# Reading a minibinder interface through its substitutions

The starting design is a helical minibinder of 66 residues, modelled against a bacterial Fe-S hydro-lyase tartrate dehydratase beta-type catalytic domain-containing protein.

Target sequence: MNPKKIYTPLDKETILSLNAGDKVFLSGVVYTLRDAAHKRLVELYDSHCPTKGKEEKNLLDISGQIVYYTGLTPLLQNGHSGAAGPTTSIRMDKYTPRLLDAGMVGMIGKGPRGLDVVRSIRDHQSIYFVTVGGAGAFLAQRIKKVEIVAFEDLGCEAVYRLSVEDFPLWVGVDSRGKTMWDTMLG

Starting binder sequence: LVSEEEVERVIKADDPEVVEEVLERAAHPPSEEEMDNFYYVLKEFARRLKGNPKIRAIVARYLRLF

Folding the sequences together gives this model.
Amino acid sequence: MNPKKIYTPLDKETILSLNAGDKVFLSGVVYTLRDAAHKRLVELYDSHCPTKGKEEKNLLDISGQIVYYTGLTPLLQNGHSGAAGPTTSIRMDKYTPRLLDAGMVGMIGKGPRGLDVVRSIRDHQSIYFVTVGGAGAFLAQRIKKVEIVAFEDLGCEAVYRLSVEDFPLWVGVDSRGKTMWDTMLG
Amino acid sequence: LVSEEEVERVIKADDPEVVEEVLERAAHPPSEEEMDNFYYVLKEFARRLKGNPKIRAIVARYLRLF
Repeated sequence: MNPKKIYTPLDKETILSLNAGDKVFLSGVVYTLRDAAHKRLVELYDSHCPTKGKEEKNLLDISGQIVYYTGLTPLLQNGHSGAAGPTTSIRMDKYTPRLLDAGMVGMIGKGPRGLDVVRSIRDHQSIYFVTVGGAGAFLAQRIKKVEIVAFEDLGCEAVYRLSVEDFPLWVGVDSRGKTMWDTMLG
Repeated sequence: LVSEEEVERVIKADDPEVVEEVLERAAHPPSEEEMDNFYYVLKEFARRLKGNPKIRAIVARYLRLF
């Protein structure tokens, strides 16, 4: 009954060891991406331009990283611990295969994914975690450091690097393409 | 927290309204222990009551909170 402690960067052996429905505690670095940040990042990667034309500010390299579908505005501005709960993951489905192609190894969100994304997760031997959206205030307590790293002009949808300690997650889709929802409801 | 004894009573009753009341009570976890309890309750109801279509639908709806 002791959840496995896992640490970023996640190696392939760790990812392959996890099964849909497993509870884990994640420690290390994750990056926040919401809708606008996803769109911009995929557009930059699709341009294939090393300099990104004339708009070079920050080149975010997602290779080897875990992306958390959340926003952090008001939390940082007022200095209080606020809600840091996940947003609805399926809205990111249209971007997800491309980011997996670019080397993203994991995602954190809420809710099931479409079949194309589940297949892409399996094909890349990657992993999708979930946490409870209603627990955002508690989850914010496990975020120990916050740093803005890209797309500052997007405000609440800017990319932040988070340092987390013992962040509670369940495996939503494992690297074999098994899902928590199909396993439970099946 | 929903206890093992309450879970057994709810399963025996096989009543969609009771399932929904228990899940709604568990669905607002202020702590890690209550998050774990919510998952446990959902898992037990899903595995043991999914033969009741109304209950299966309720469980599916609450599972989307993950």

The binder rests mainly on its third and fourth helices. Its Met35, Tyr39 and terminal Phe66 gather around target Trp170, while its Leu63 lies against the target helix bearing Trp181, Met184 and Leu185. Beside this hydrophobic surface, binder Glu32 and Asp36 form salt bridges with target Arg142 and Lys23, respectively.

All structures and changes in binding here are computed, with none measured in the lab. Each mutant is compared with its parent, the best design up to that point.

## 1. Leu42Asn

Binder Leu42, in helix 3, has no consistent contact with the target. Leu42Asn yields a binder predicted to grip far less firmly than the parent, which is kept.

The mutant has no reliable placement on the target, and the contacts do not explain why. Any effect may be indirect and depend on the surrounding binder sequence.

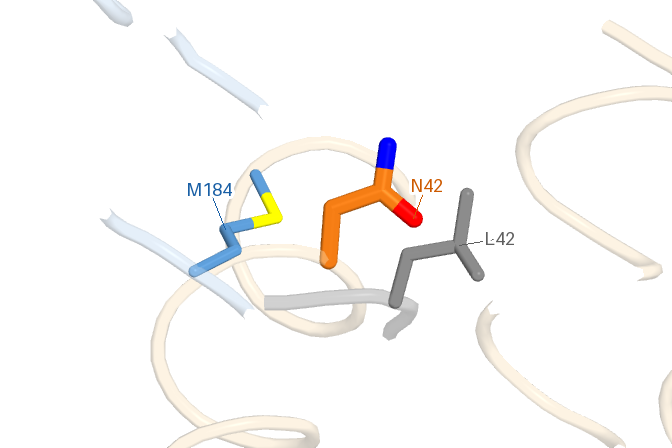
Leu42Asn is overlaid on the parent's pose, with the old side chain in gray, the new one in orange and target Met184 in blue. Each close-up shows one of several predicted models, with close polar atoms joined by dashes; the text goes by what most predictions agree on, which may be fewer bonds.

## 2. Lys43Arg, Lys50Gln, Leu63Ile and Phe66Leu

Binder Lys43 and Leu63 both touch target Met184, while Lys50 has no regular partner. Binder Phe66 nestles among target Val130, Val132, Trp170 and Met180. Predicted affinity drops sharply, and the parent stays.

No bound arrangement emerges with confidence. The substitutions look conservative, but removing an aromatic ring and moving a side-chain branch could spoil a close hydrophobic fit.

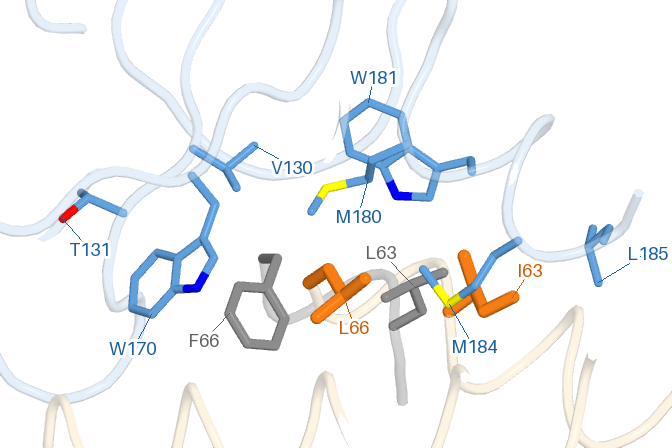
Phe66Leu and Leu63Ile appear with target residues including Val130, Trp170, Trp181 and Met184.

## 3. Arg56Ile

From helix 4, binder Arg56 leans on target Leu185 and hydrogen-bonds to its backbone. Arg56Ile is expected to make the design bind much as before, and it is not adopted.

Ile56 makes no lasting target contact. Since this substitution stands alone, it suggests that the arginine's interactions are dispensable.

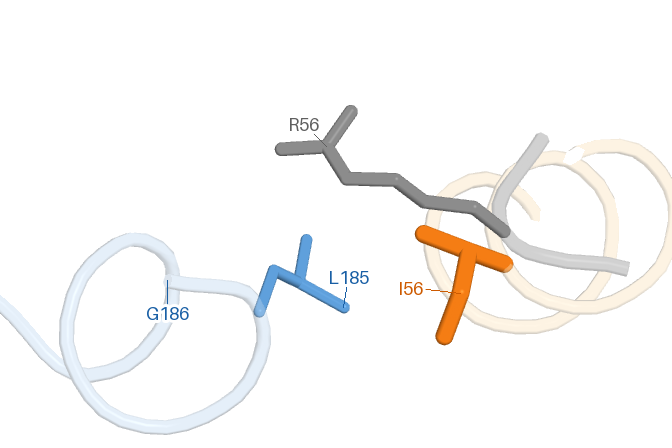
Arg56Ile is shown beside target Leu185 and Gly186.

## 4. Ala46Ile, Leu63Phe, Arg64Tyr and Phe66Tyr

Binder Ala46 and Leu63 meet target Met184, Arg64 rests on target Pro112, and Phe66 sits by target Trp170. The resulting binder has a much weaker modelled grip and is set aside.

Its position on the target is uncertain. Larger side chains at 46 and 63 may crowd the target helix, and the hydroxyl of Tyr66 may be costly to bury, but these effects cannot be separated.

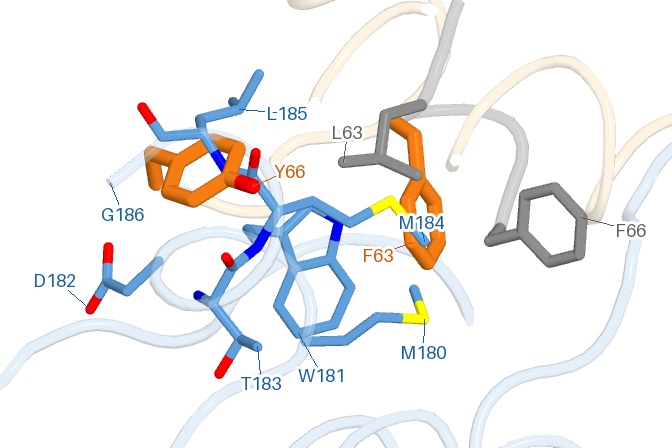
Phe66Tyr and Leu63Phe are superimposed on the parent's pose, alongside target Met180 through Gly186.

## 5. Ile11Val and Pro29Ala

Binder Ile11, in helix 1, makes no regular target contact, while the loop residue Pro29 lies against target Val132. Predicted affinity rises, and this mutant becomes the parent.

Val11 remains out of contact, and Ala29 only grazes target Ala135. Binder Met35 loses its contact with target Pro168, Ala60 its contact with target Leu185, and Leu65 its backbone hydrogen bond to target Gly133. These losses do not account for the gain, and neither substitution can be credited alone.

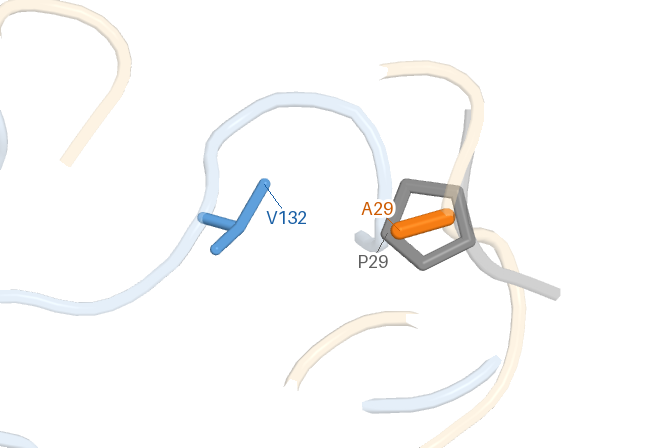
Pro29Ala is drawn with target Val132.

## 6. Glu32Leu and Leu42Phe

Binder Glu32 lies across target Phe25 and Phe138 and pairs with target Arg142, while binder Leu42 just brushes target Met184. Together the substitutions make predicted binding worse, so neither is kept.

Leu32 retains both aromatic contacts and reaches target Pro168, but cannot form the salt bridge. Binder Met35 also regains Pro168. Phe42 now presses on target Met184, while binder Leu63 loses that residue and a backbone hydrogen bond to target Trp181. The new ring may be displacing a useful neighbour.

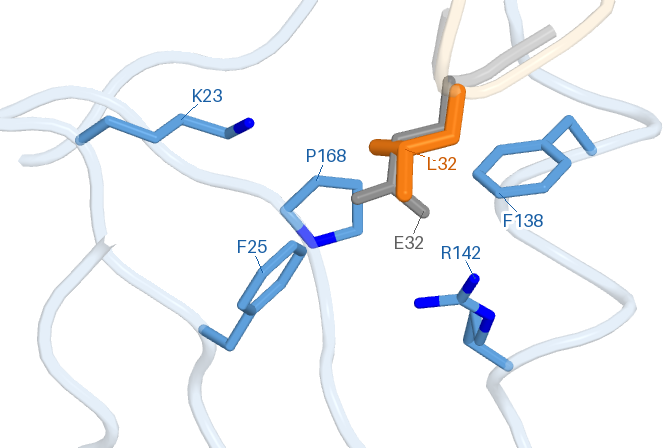
Glu32Leu appears among target Lys23, Phe25, Phe138, Arg142 and Pro168.

## 7. Pro30Leu, Ser31Val, Tyr39Gln and Arg64Thr

Binder loop residues Pro30 and Ser31 skim target Phe138, and Arg64 touches target Pro112. Binder Tyr39 contacts target Trp170, Met180 and Met184 and hydrogen-bonds to the backbone of target Gly21. This mutant is predicted to hold the target far less firmly, and the parent remains.

There is no dependable model of the complex. One plausible cost is putting polar, flexible glutamine where a ring covers hydrophobic surface.

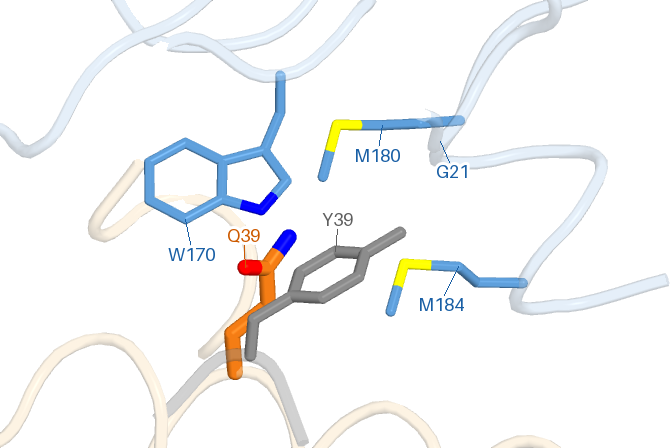
Tyr39Gln is shown with target Gly21, Trp170, Met180 and Met184.

## 8. Glu32Asp, Ala46Glu, Arg64Lys and Phe66Tyr

In the parent, Glu32 pairs with target Arg142, Ala46 touches target Met184, Arg64 meets target Pro112, and Phe66 adjoins target Trp170. Computed affinity falls steeply, and the mutant is dropped.

Its contacts cannot be assigned reliably. The shorter aspartate may struggle to reach its partner, while Glu46 and Tyr66 would bring polar groups to a nonpolar surface.

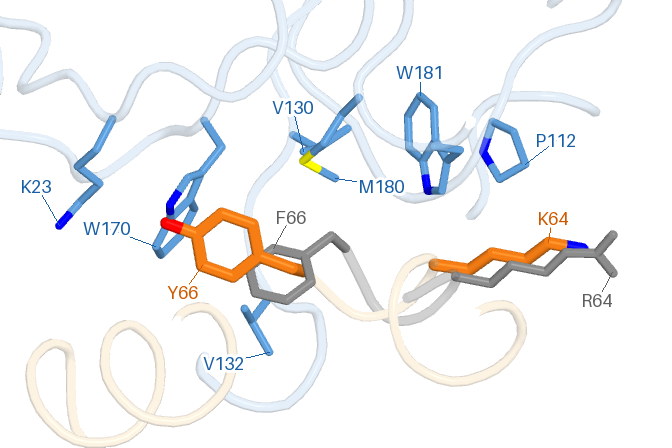
Phe66Tyr and Arg64Lys are laid over the parent's pose, with target residues including Pro112, Val130, Val132 and Trp170.

## 9. Leu63Asp and Phe66Tyr

Binder Leu63 covers target Trp181, Met184 and Leu185, and Phe66 occupies the adjacent hydrophobic patch. The pair of substitutions makes the design bind far worse in the prediction, so the parent stands.

No convincing binding mode is found. Aspartate is a poor helix former and expensive to strip of water, which could hurt here, although Tyr66 may also contribute.

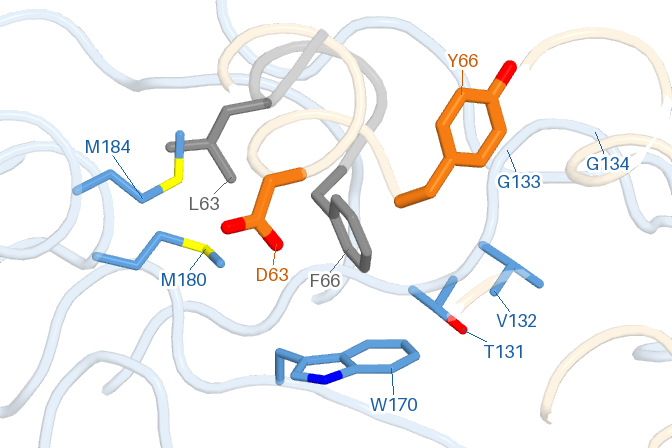
Phe66Tyr and Leu63Asp appear with target residues including Val132, Trp170, Met180 and Met184.

## 10. Glu32Phe, Asp36Val, Lys43Met and Lys50Ala

Binder Glu32 and Asp36 supply the salt bridges to target Arg142 and Lys23. Binder Lys43 rests on target Met184, and Lys50 lightly touches the target's C-terminal end. Predicted affinity goes down markedly, and nothing is carried forward.

The mutant cannot be placed with confidence. Losing both acidic groups may remove charge pairing that orients helix 3, something added hydrophobicity would not replace.

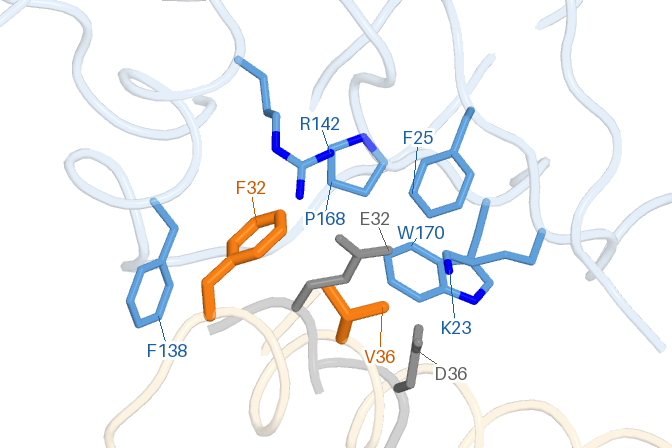
Glu32Phe and Asp36Val are drawn with target residues including Lys23, Phe25, Phe138 and Arg142.

## 11. Tyr39Phe, Lys50His, Arg64Gln and Phe66Asp

Binder Tyr39 and Phe66 share target Trp170 and Met180, Lys50 grazes the target's last residues, and Arg64 contacts target Pro112. The substitutions yield a far looser predicted grip, leaving the parent in place.

The bound geometry is unresolved. Placing a charged aspartate in the hydrophobic site of Phe66 is the likeliest cause, though it is not tested alone.

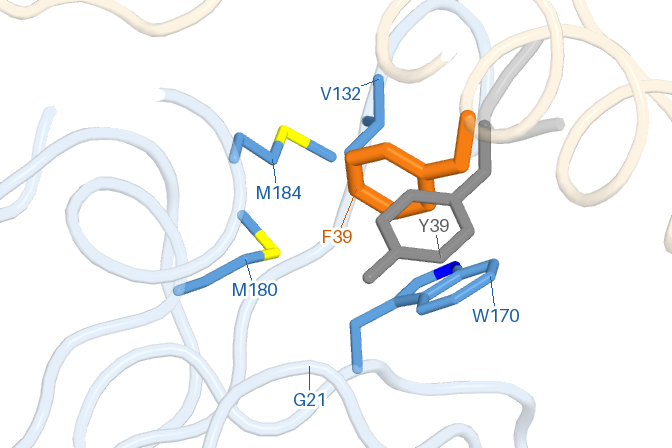
Tyr39Phe is shown among target Gly21, Val132, Trp170, Met180 and Met184.

## 12. Ala29Ile, Met35Ile, Leu63Phe and Phe66Met

Binder Ala29 brushes target Ala135, while Met35 stretches across target Val132, Ala135, Phe138 and Trp170. Binder Leu63 and Phe66 cover the surface around target Trp181 and Met180. Modelled affinity is much lower, and the parent is retained.

No trustworthy complex results. All the replacements are nonpolar, which suggests that shape matters as well as hydrophobicity.

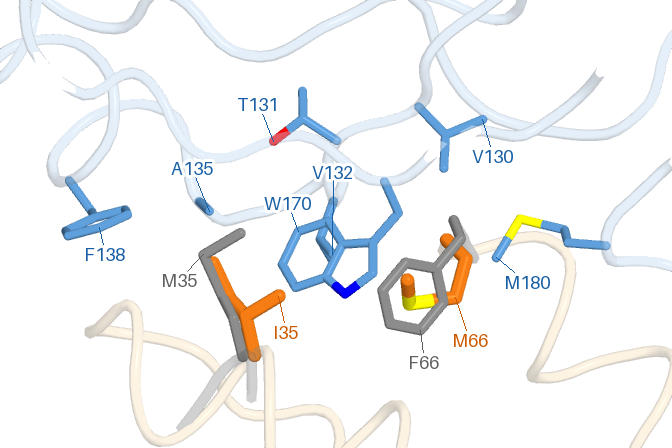
Phe66Met and Met35Ile appear with target residues including Val130, Val132, Phe138 and Trp170.

## 13. Pro30Thr

Binder Pro30, in the loop before helix 3, makes only glancing contact with target Phe138. Pro30Thr makes the design bind better in the prediction and is carried forward.

Thr30 touches Phe138 just as lightly, but binder Met35 regains target Pro168 and binder Ala60 regains target Leu185. Releasing proline's backbone constraint may let the helices settle more closely.

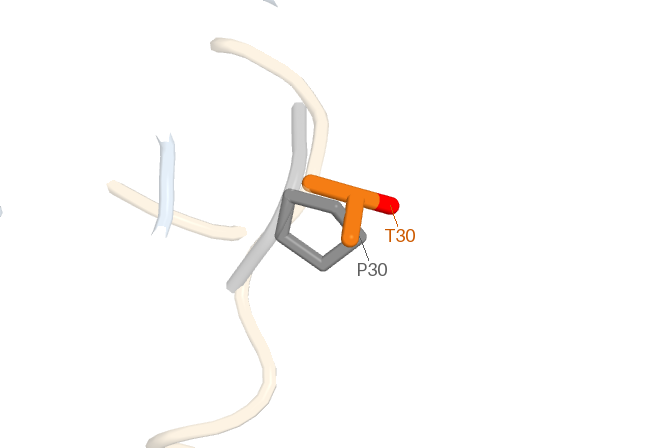
Pro30Thr is shown with no target residue near enough to draw.

## 14. Ala29Val, Met35Trp, Asp36Gln and Leu65Trp

Binder Ala29 skims target Gly134 and Ala135, Met35 spans the patch around target Phe138, and Asp36 pairs with target Lys23. In this parent, Leu65 has a backbone hydrogen bond to target Gly133. The mutant is expected to grip far less firmly and is discarded.

Trp35 keeps target Val132 and Trp170 and hydrogen-bonds to the Gly133 backbone, but gives up Ala135, Phe138 and Pro168. Gln36 offers target Lys23 only a hydrogen bond, while binder Glu32 gains a salt bridge to it. Val29 and Trp65 have no stable partners, and binder Phe66 loses target Val132. The bulky indole at 35 may fit poorly enough to disturb its neighbours.

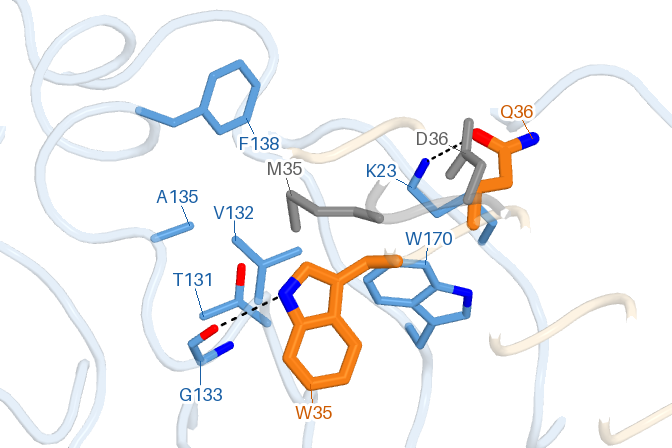
Met35Trp and Asp36Gln are drawn with target residues including Lys23, Val132, Gly133 and Trp170.

## 15. Ile58Thr

Binder Ile58 lies in helix 4 without a consistent target partner. Predicted affinity stays about the same, and the parent keeps isoleucine.

Thr58 is likewise out of contact. Binder Ala60 loses target Leu185, suggesting that this small contact matters little.

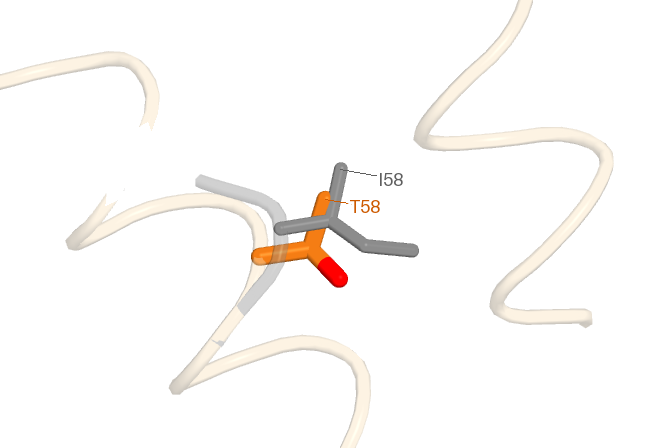
Ile58Thr appears without target residues, as none is close enough to include.

## 16. Glu32Leu and Lys50Arg

Binder Glu32 contacts target Phe25, Phe138 and Arg142, while Lys50 has no steady partner in this parent. The substitutions leave computed binding essentially unchanged and are not adopted.

Leu32 again trades the salt bridge for contact with target Pro168, and Arg50 stays unengaged. Extra hydrophobic contact may offset the lost charge pair. This points toward Leu42Phe as the problem in mutant 6, although the parents differ.

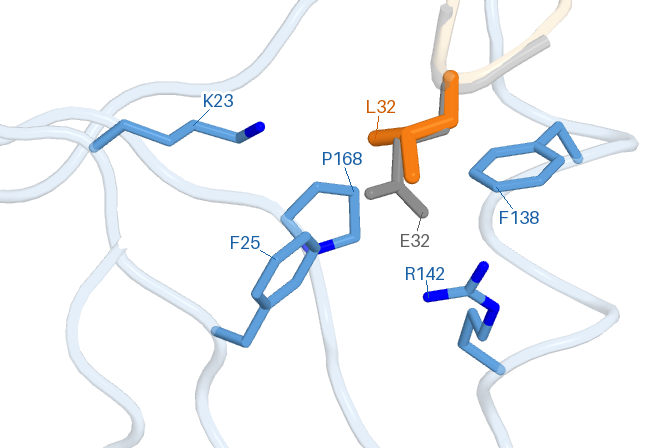
Glu32Leu is shown with target Lys23, Phe25, Phe138, Arg142 and Pro168.

## 17. Ala27Ser, Ala29Pro, Tyr39Phe and Leu42Asn

Binder Ala27 has no regular contact, Ala29 grazes target Gly134 and Ala135, and Leu42 brushes target Met184. Binder Tyr39 lies on target Trp170, Met180 and Met184 and hydrogen-bonds to target Gly21. The substitutions yield a binder predicted to grip more firmly, and all four are kept.

Phe39 preserves the ring contacts without the hydrogen bond, and the restored Pro29 meets target Val132 again. Ser27 and Asn42 make no lasting contact. Binder Phe38 gains target Val132, and Lys50 gains target Leu185 as Ala60 loses it. A better-seated loop and helix may explain the gain, but no substitution is isolated. Leu42Asn, so damaging in mutant 1, is accommodated here, so its effect appears to depend on context.

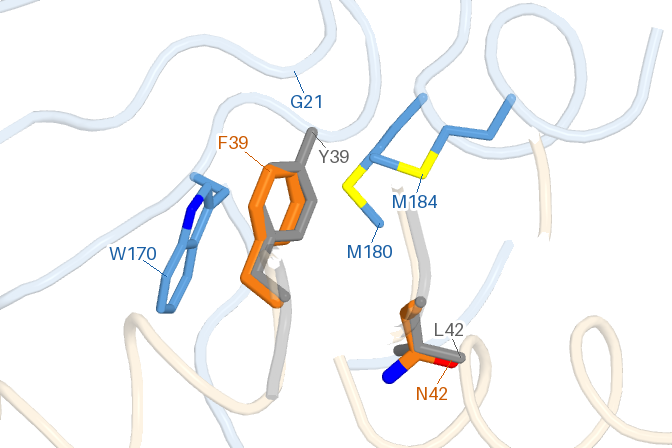
Tyr39Phe and Leu42Asn appear with target Gly21, Trp170, Met180 and Met184.

## What this target wants from a binder

Mutant 17 is the best design overall, with a confidently modelled interface and far better predicted binding than the start. It carries Ile11Val, Ala27Ser, Pro30Thr, Tyr39Phe and Leu42Asn.

Final binder sequence: LVSEEEVERVVKADDPEVVEEVLERASHPTSEEEMDNFFYVNKEFARRLKGNPKIRAIVARYLRLF

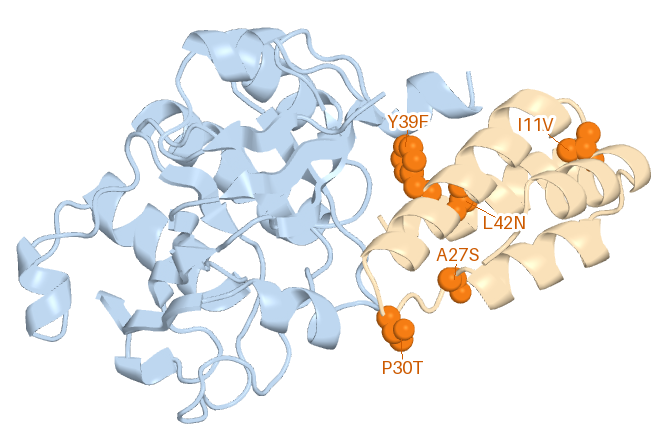
The whole final complex shows the target in pale blue and the binder in pale orange, with side chains that differ from the start as orange spheres.

The predictions favor a closely fitted hydrophobic centre. This means flexible methionine at binder position 35 against target Val132, Phe138 and Trp170, and an aromatic ring at 39, whose hydroxyl appears optional. It also means leucine at 63 on the target's terminal helix, and phenylalanine at 66, with its backbone hydrogen-bonded to target Gly111. Every mutant altering 35, 63 or 66 fares far worse, though always with other substitutions present.

Around that centre, the predictions favor keeping binder Asp36 opposite target Lys23 and a small residue at 46, again on evidence from combined substitutions. Binder position 32 can take glutamate or leucine, and 56 and 58 tolerate the replacements tried. The loop also deserves attention, since Pro30Thr is the only substitution shown to improve predicted binding by itself.

The results argue against putting charge or extra bulk into the hydrophobic centre, removing both salt bridges together, or assuming that a substitution behaves alike in every parent.